# Mutating a minibinder against a Burkholderiales ATPase

The starting design is a 91-residue minibinder that lays its second and third helices against an ATPase with chaperone activity from Burkholderiales. Every structure and effect described here is a prediction, and none comes from a binding measurement.

Target sequence, possibly one domain of the protein: MYDHNQTLVPDSFLALYTRNSRPTLERRELEARYEACEDLALHVAELCRNRQQGVDDAPEALHHCYDGLIAPPLSTPRPEAVWVVRRVAELLEWPVPGWVDSAGE

Starting binder sequence: NIEEFRKKVEDLKRMVEDPEVSESALRQAASYYFEADFEYFEVESEDDDGDDEEAEEKLKELKEIKEKMRELVGKLLEKYEEDRRRRRRRQ

Backbone model:
């Protein structure tokens, strides 16, 4: 069975690099950025689980993660950093803190 | 613990000396930094009024480790971007 897309990039990540219904990155670079962000989200989620952090920790832990992503040396673009934070929350089944929507503006 | 983080700093130094930087190495480096950063955050949260001498000492050591890791990750990122541009020119 053949996929319509060779690498399954979720719509939420595609939206970061779509303008007027057209991609703003080459597909290979888009896929590389998505894979890096997804792997990082998986690692952060595992760190939170190993430290037995729970839903009450979510606002501070996720904000700390965001701050680390956008600061040097990583200097992650804010839309990608927001995506990673939302993905971490999703992986941990935590509600997304309200500040996340504001960070994306 | 602190000794584990110091070993991870040594791993980062070896990664910086490697002539090529892979995406896997860069992800591992970022993971090391986040591990130390989360440990710092955890200890800081438990010492919220600043009266725990052992916690304060641990925070100082973690800060030093984080700053060194930040430096090394930055070097890896620069090297990775240079290698990427070099590969593009050859194609």
């Amino acid at each position: 069975m053949y996929d319509h897309n060779q690498t399954l990039v979720p719509d939420s990540f595609l939206a970061l690099y779509t303008r007027n219904s057209r991609p703003t990155l080459e597909r290979r670079e888009l896929e590389a950025r998505y894979e890096a962000c997804e792997d990082l989200a998986l690692h952060v989620a595992e760190l939170c689980r190993n430290r037995q952090q729970g839903v009450d920790d979510a606002p501070e832990a996720l904000h700390h993660c965001y701050d680390g992503l956008i600061a040097p040396p990583l200097s992650t673009p804010r839309p990608e950093a927001v995506w990673v934070v939302r993905r971490v929350a999703e992986l941990l089944e935590w509600p997304v803190p309200g500040w996340v929507d504001s960070a994306g503006e | 613990n602190i000794e584990e983080f110091r070993k991870k700093v040594e791993d980062l130094k070896r990664m910086v000396e490697d002539p090529e930087v892979s995406e896997s190495a860069l992800r591992q480096a970022a993971s090391y930094y986040f591990e130390a950063d989360f440990e710092y955050f955890e200890v800081e949260s438990e010492d919220d009024d600043g009266d725990d001498e052992e916690a304060e000492e641990k925070l100082k050591e973690l800060k030093e480790i984080k700053e060194k890791m930040r430096e090394l990750v930055g070097k890896l990122l620069e090297k990775y971007e240079e290698d990427r541009r070099r590969r593009r020119r050859r194609q």

On the binder's second helix, F34 rests against target L40, G68, L69 and L74, while D37, F38 and F41 gather around target H64. Binder R27 and E39 form salt bridges with target D39 and R51, respectively. On the third helix, R70, V73 and L77 meet the target loop at P73, and R84 and R88 pair with target E29.

Each mutant is made from the best binder so far, called the parent sequence, and is compared with it.

## R to H at position 27

What happens when histidine replaces this second-helix arginine?

Predicted affinity stays about level, and the parent sequence is kept. Binder R27 forms a salt bridge with target D39, whereas the shorter, mostly neutral histidine rests on target A36. Binder L77 also loses touch with target P73. The bridge appears dispensable here.

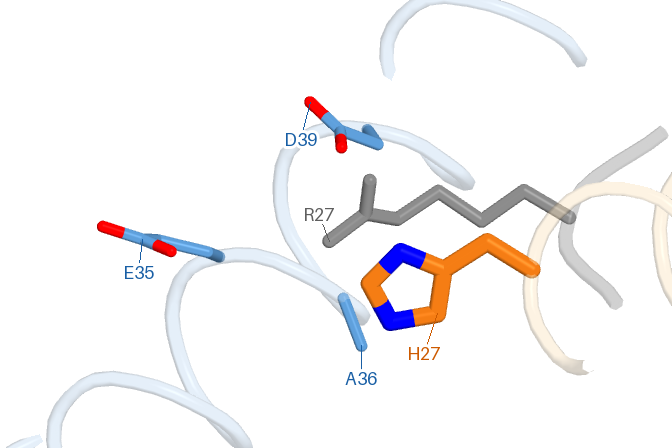
R to H at position 27, with the old side chain in gray, the new one in orange, and target E35, A36 and D39 in blue. Here and below, any dashes link polar atoms that lie close in one sampled model; the text follows the consensus of the predictions, so the two can differ.

## L to K at position 77

How does lysine compare with leucine at this third-helix position?

It is predicted to boost binding, and the mutant becomes the parent sequence. Leucine lies against target P73 and L74, while lysine hydrogen bonds to their backbone. Loops often leave carbonyls exposed, which may explain why a long donor suits this spot. Binder Y33 also gains contact with target P73.

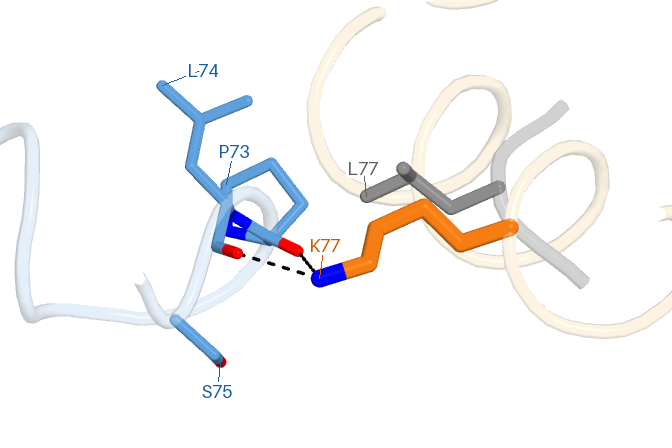
L to K at position 77, beside target P73, L74 and S75.

## F to M at position 34

What does methionine do in place of this phenylalanine in the second helix?

Predicted affinity rises sharply, and M34 is carried forward. Methionine keeps the contacts with target G68, L69 and L74 but gives up target L40. Around it, binder A30, Y33 and F38 newly reach target L40, L74 and C65, respectively. A flexible hydrophobic chain probably lets the helix settle more snugly than the rigid ring allows.

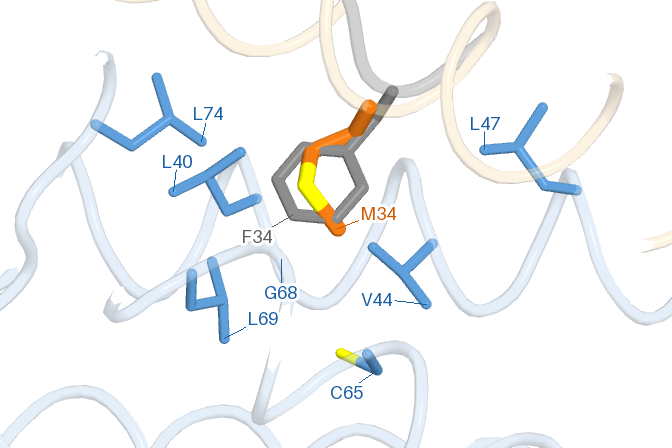
F to M at position 34, among target L40, C65, G68, L69 and L74.

## E to Y at position 23

What if this glutamate, early in the second helix, becomes tyrosine?

The mutation is predicted to diminish binding greatly, so E23 stays. Glutamate sits near the like-charged target E35, and tyrosine instead leans on target A32 and A36, which looks favorable. However, binder R27 no longer lies snugly against target D39, and binder A30 leaves target L40. The bulky ring may prop this end of the helix away.

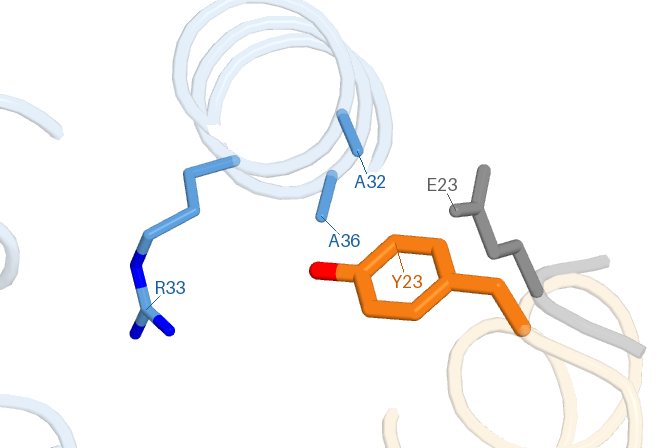
E to Y at position 23, near target A32, R33 and A36.

## M to L at position 34, E to R at position 42, R to K at position 84

How do L34, R42 and K84 fare together in the binder?

Predicted affinity falls, and none is kept. Leucine retains target L74 but misses G68 and L69, and binder A30 parts from target L40. Arginine at 42 turns a salt bridge with target R51 into a meeting of like charges, while lysine at 84 preserves the bridge to target E29. Poorer packing and repulsion could both contribute, but this mutant cannot separate them.

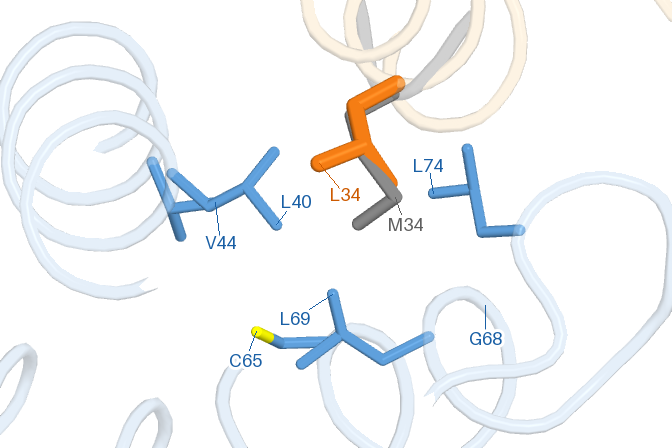
M to L at position 34, one of the combined mutations, with target L40, G68, L69 and L74.

## Y to G at position 33

What follows when glycine replaces this second-helix tyrosine?

Predicted affinity falls steeply, and the parent sequence keeps Y33. The ring covers target P73 and L74, whereas glycine makes no lasting contact. Binder M34 also loses target L74, A30 loses target L40, and D37 loses a hydrogen bond to target H64. The ring likely supports the surrounding interface, and glycine may loosen the helix as well.

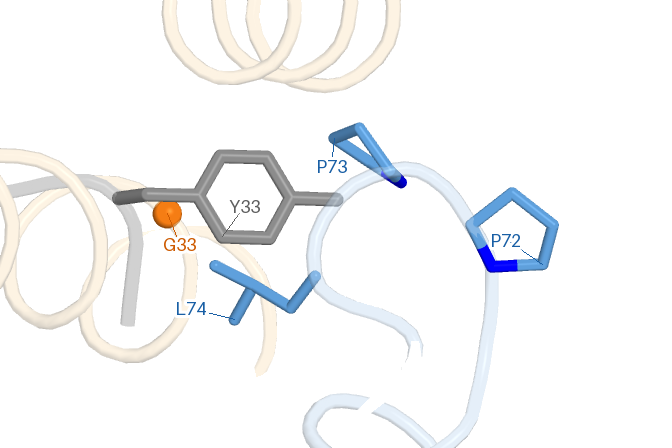
Y to G at position 33, facing target P72, P73 and L74.

## E to S at position 39, V to A at position 73, K to A at position 77

What is the effect of shortening these side chains to S39, A73 and A77?

The combination is predicted to diminish binding greatly and is dropped. The mutant cannot be placed reliably on the target, so its contacts are unknown. In the parent sequence, E39 pairs with target R51, V73 touches target P73, and K77 bonds to the target loop's backbone. Removing these together plausibly unmoors the binder, though no single mutation can be blamed.

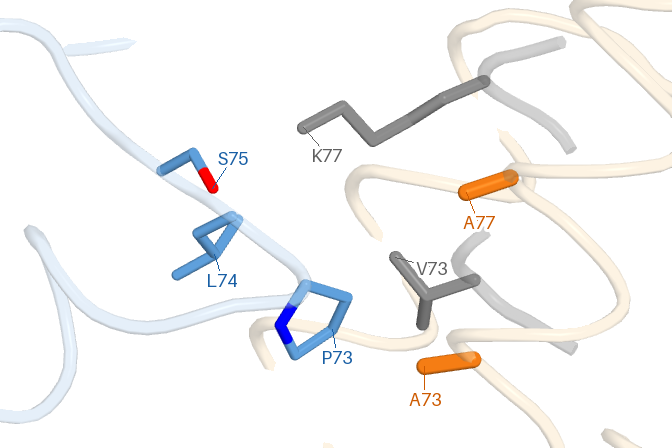
V to A at position 73 and K to A at position 77, by target P73, L74 and S75.

## D to N at position 37

How does asparagine serve in place of this second-helix aspartate?

Predicted binding is essentially unchanged, so D37 remains. Aspartate hydrogen bonds to target H64, while asparagine only grazes target G68. Binder F38 also loses target H64 and gains target C48. The hydrogen bonding from position 37 seems to add little overall.

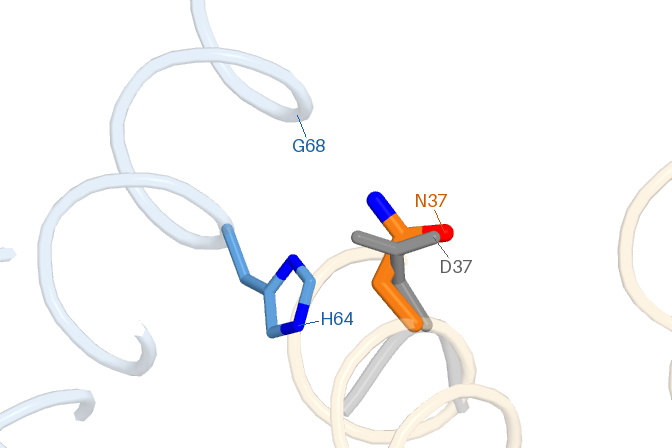
D to N at position 37, next to target H64 and G68.

## M to L at position 34

What does leucine at binder position 34 do on its own?

It is predicted to diminish binding, and methionine stays. Contact again shrinks from target G68, L69 and L74 to L74 alone, and binder A30 loses target L40. The shorter, branched leucine apparently cannot follow methionine into this hollow. This mutation could account for the earlier combined mutant's decline, although that does not show its companions to be harmless.

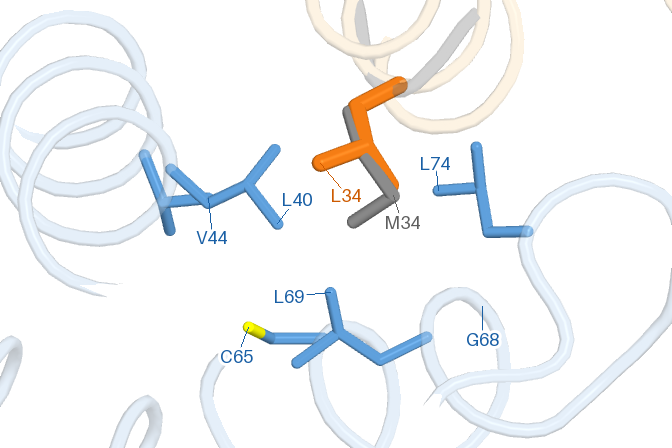
M to L at position 34 alone, among target L40, G68, L69 and L74.

## M to A at position 34

And if the same methionine becomes alanine?

Predicted affinity falls a long way, and the mutant is set aside. Alanine gives up target G68, L69 and L74 and merely brushes target L40 and L47, probably leaving a cavity. With phenylalanine and leucine also trailing methionine, the site seems to reward both reach and flexibility.

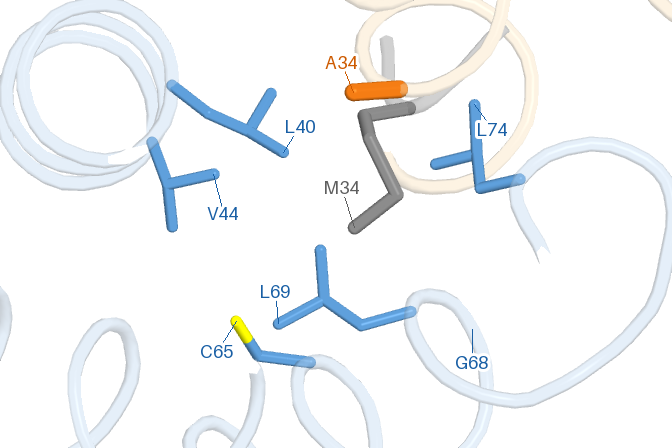
M to A at position 34, with target L40, G68, L69 and L74.

## E to W at position 35, R to F at position 70, R to K at position 84

What comes of giving the binder W35, F70 and K84 at once?

A large fall in predicted affinity leaves the parent sequence in place. Tryptophan rests on target H43, where glutamate only skims H43, L47 and R51. Phenylalanine keeps arginine's contacts with target P72 and P73, but K84 loses the bridge to target E29. Binder E42 also loses its bridge to target R51, and binder E23 and R27 come near target R33. The binder may have shifted, though which mutation is responsible is unclear.

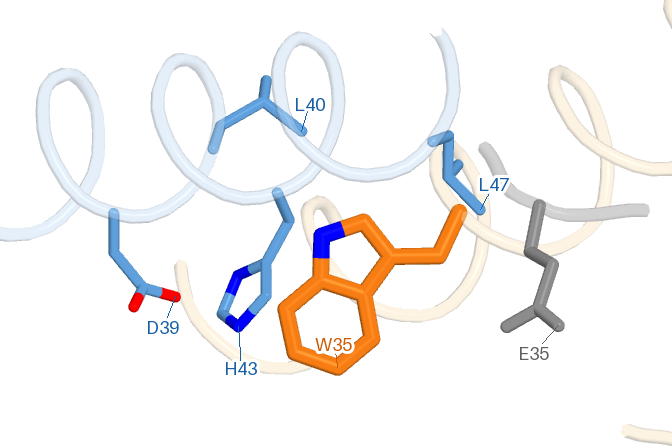
E to W at position 35, near target D39, L40, H43 and L47.

## A to D at position 30

How does the second helix respond to aspartate in place of this alanine?

Predicted affinity hardly moves, and A30 is retained. Alanine touches target L40, while aspartate touches target L74. A charge beside leucines might be costly, so perhaps the carboxylate stays exposed to water. Losing the A30 contact with target L40 thus seems insufficient to explain the earlier declines.

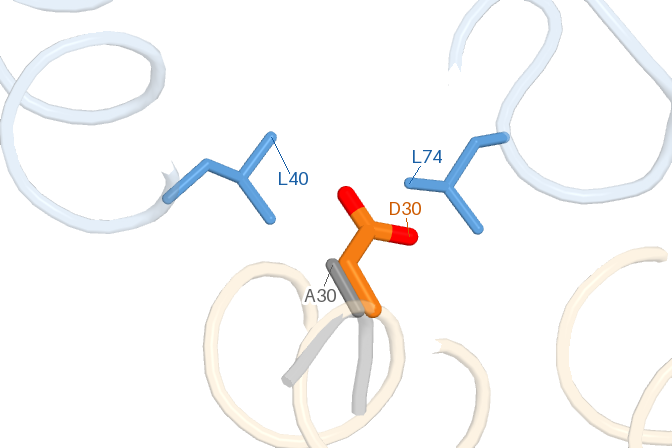
A to D at position 30, beside target L40 and L74.

## S to K at position 31

What if the neighboring serine becomes lysine?

Predicted affinity rises, and K31 joins the parent sequence. Serine touches only target H43. Lysine keeps that contact and extends to target D39, lying against it and forming a salt bridge. Its length and positive charge seem well matched to this acidic spot.

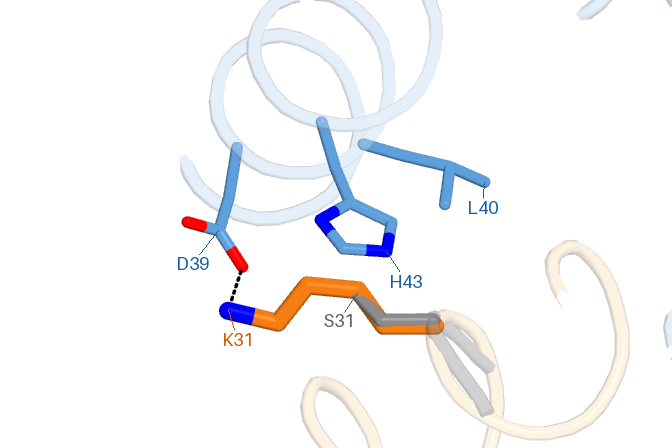
S to K at position 31, facing target D39, L40 and H43.

## F to L at position 38, F to K at position 41, S to K at position 45

What do L38, K41 and K45 do together farther along the second helix?

They are predicted to boost binding, and all are carried forward. Leucine keeps target V44 and H64 but releases L47 and C65. Where F41 touches target E60 and H64, K41 lies against H64 and hydrogen bonds to its backbone. K45 forms a salt bridge with target E60, where serine has no stable contact.

Binder D37 meanwhile loses its hydrogen bond to target H64, and binder E42 trades its bridge with target R51 for a hydrogen bond to target Q53. The new polar contacts may outweigh the losses, but the credit belongs to the set.

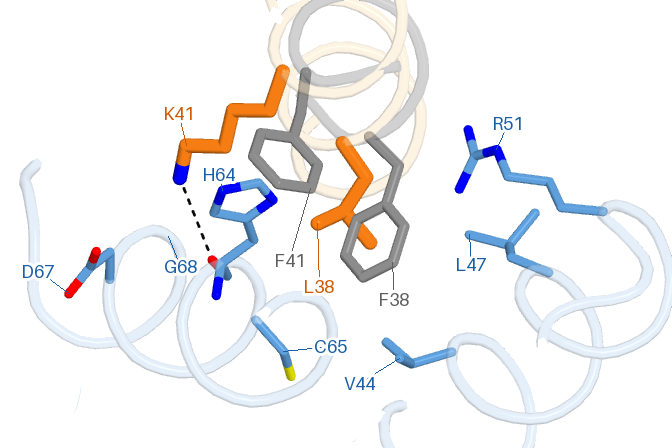
F to L at position 38 and F to K at position 41, with target V44, L47, H64 and C65.

## V to I at position 73

Does isoleucine differ from valine at this third-helix position?

The two give similar predicted binding, so V73 stays. Both sit against target P73. Binder A30 regains target L40, but the extra carbon at 73 finds no new partner.

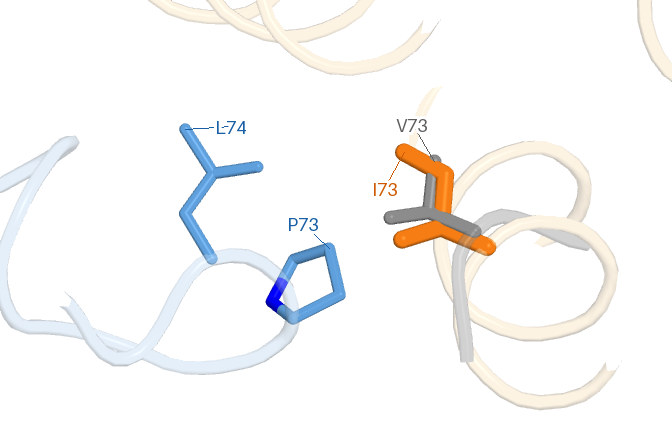
V to I at position 73, against target P73 and L74.

## D to F at position 37

What happens with phenylalanine in place of binder D37?

Predicted affinity holds steady, and the parent sequence is unchanged. By now aspartate only skims target H64 and G68. The ring settles on target D67 and G68, but binder K41 loses its bond to the backbone of target H64. Gain and loss may cancel.

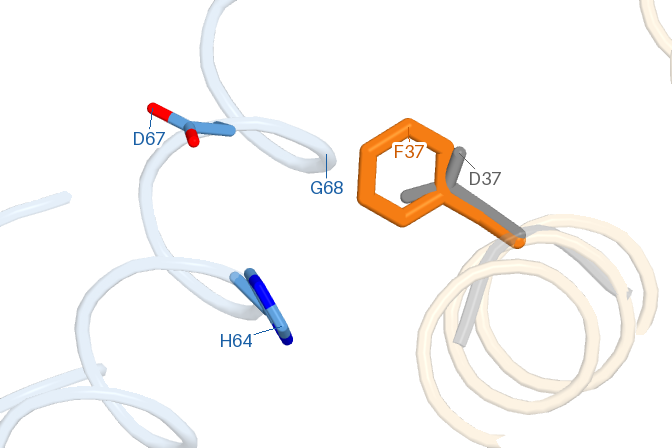
D to F at position 37, near target H64, D67 and G68.

## E to D at position 35

What results from shortening this second-helix glutamate to aspartate?

No clear change in binding is predicted, and E35 is kept. Both acids touch and hydrogen bond to target H43. Only glutamate reaches target L47, a contact that appears to matter little.

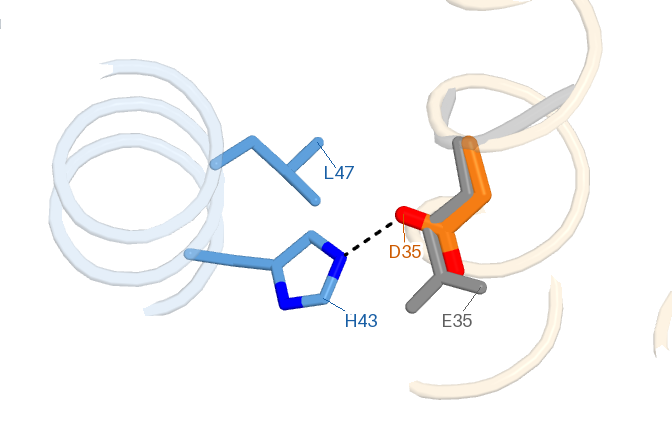
E to D at position 35, beside target H43 and L47.

## What the target wants from a binder

The best design carries K31, M34, L38, K41, K45 and K77. Its interface is modelled with confidence, and its predicted affinity is far above that of the starting design.

Final binder sequence: NIEEFRKKVEDLKRMVEDPEVSESALRQAAKYYMEADLEYKEVEKEDDDGDDEEAEEKLKELKEIKEKMRELVGKLKEKYEEDRRRRRRRQ

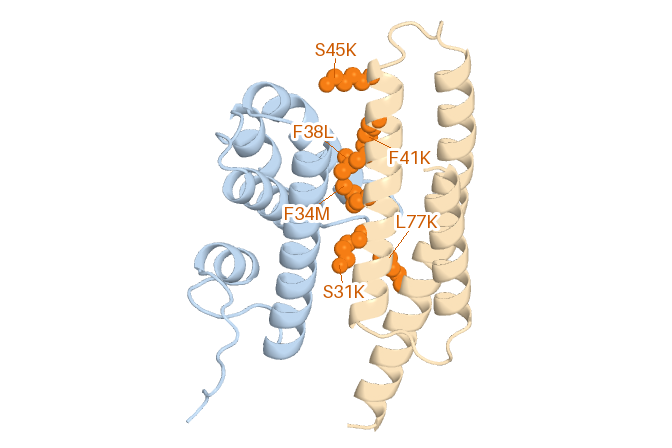
The final complex, with the target in pale blue, the binder in pale orange, and side chains that differ from the start as orange spheres.

The predictions favor a hydrophobic center built on binder M34, whose flexible chain fits among target L40, C65, G68, L69 and L74, with the ring of binder Y33 covering target P73 and L74. Around that center, they favor lysines that reach specific partners: K77 for the target loop's backbone and K31 for target D39. Binder L38, K41 and K45 are favored as a group facing target V44, H64 and E60.

Binder positions 27, 30, 37 and 73 tolerate the single mutations tried, and position 35 accepts either acid. The predictions argue against a ring, leucine or alanine at 34, glycine at 33 and tyrosine at 23. They also disfavor trimming 39, 73 and 77 together, or combining W35, F70 and K84.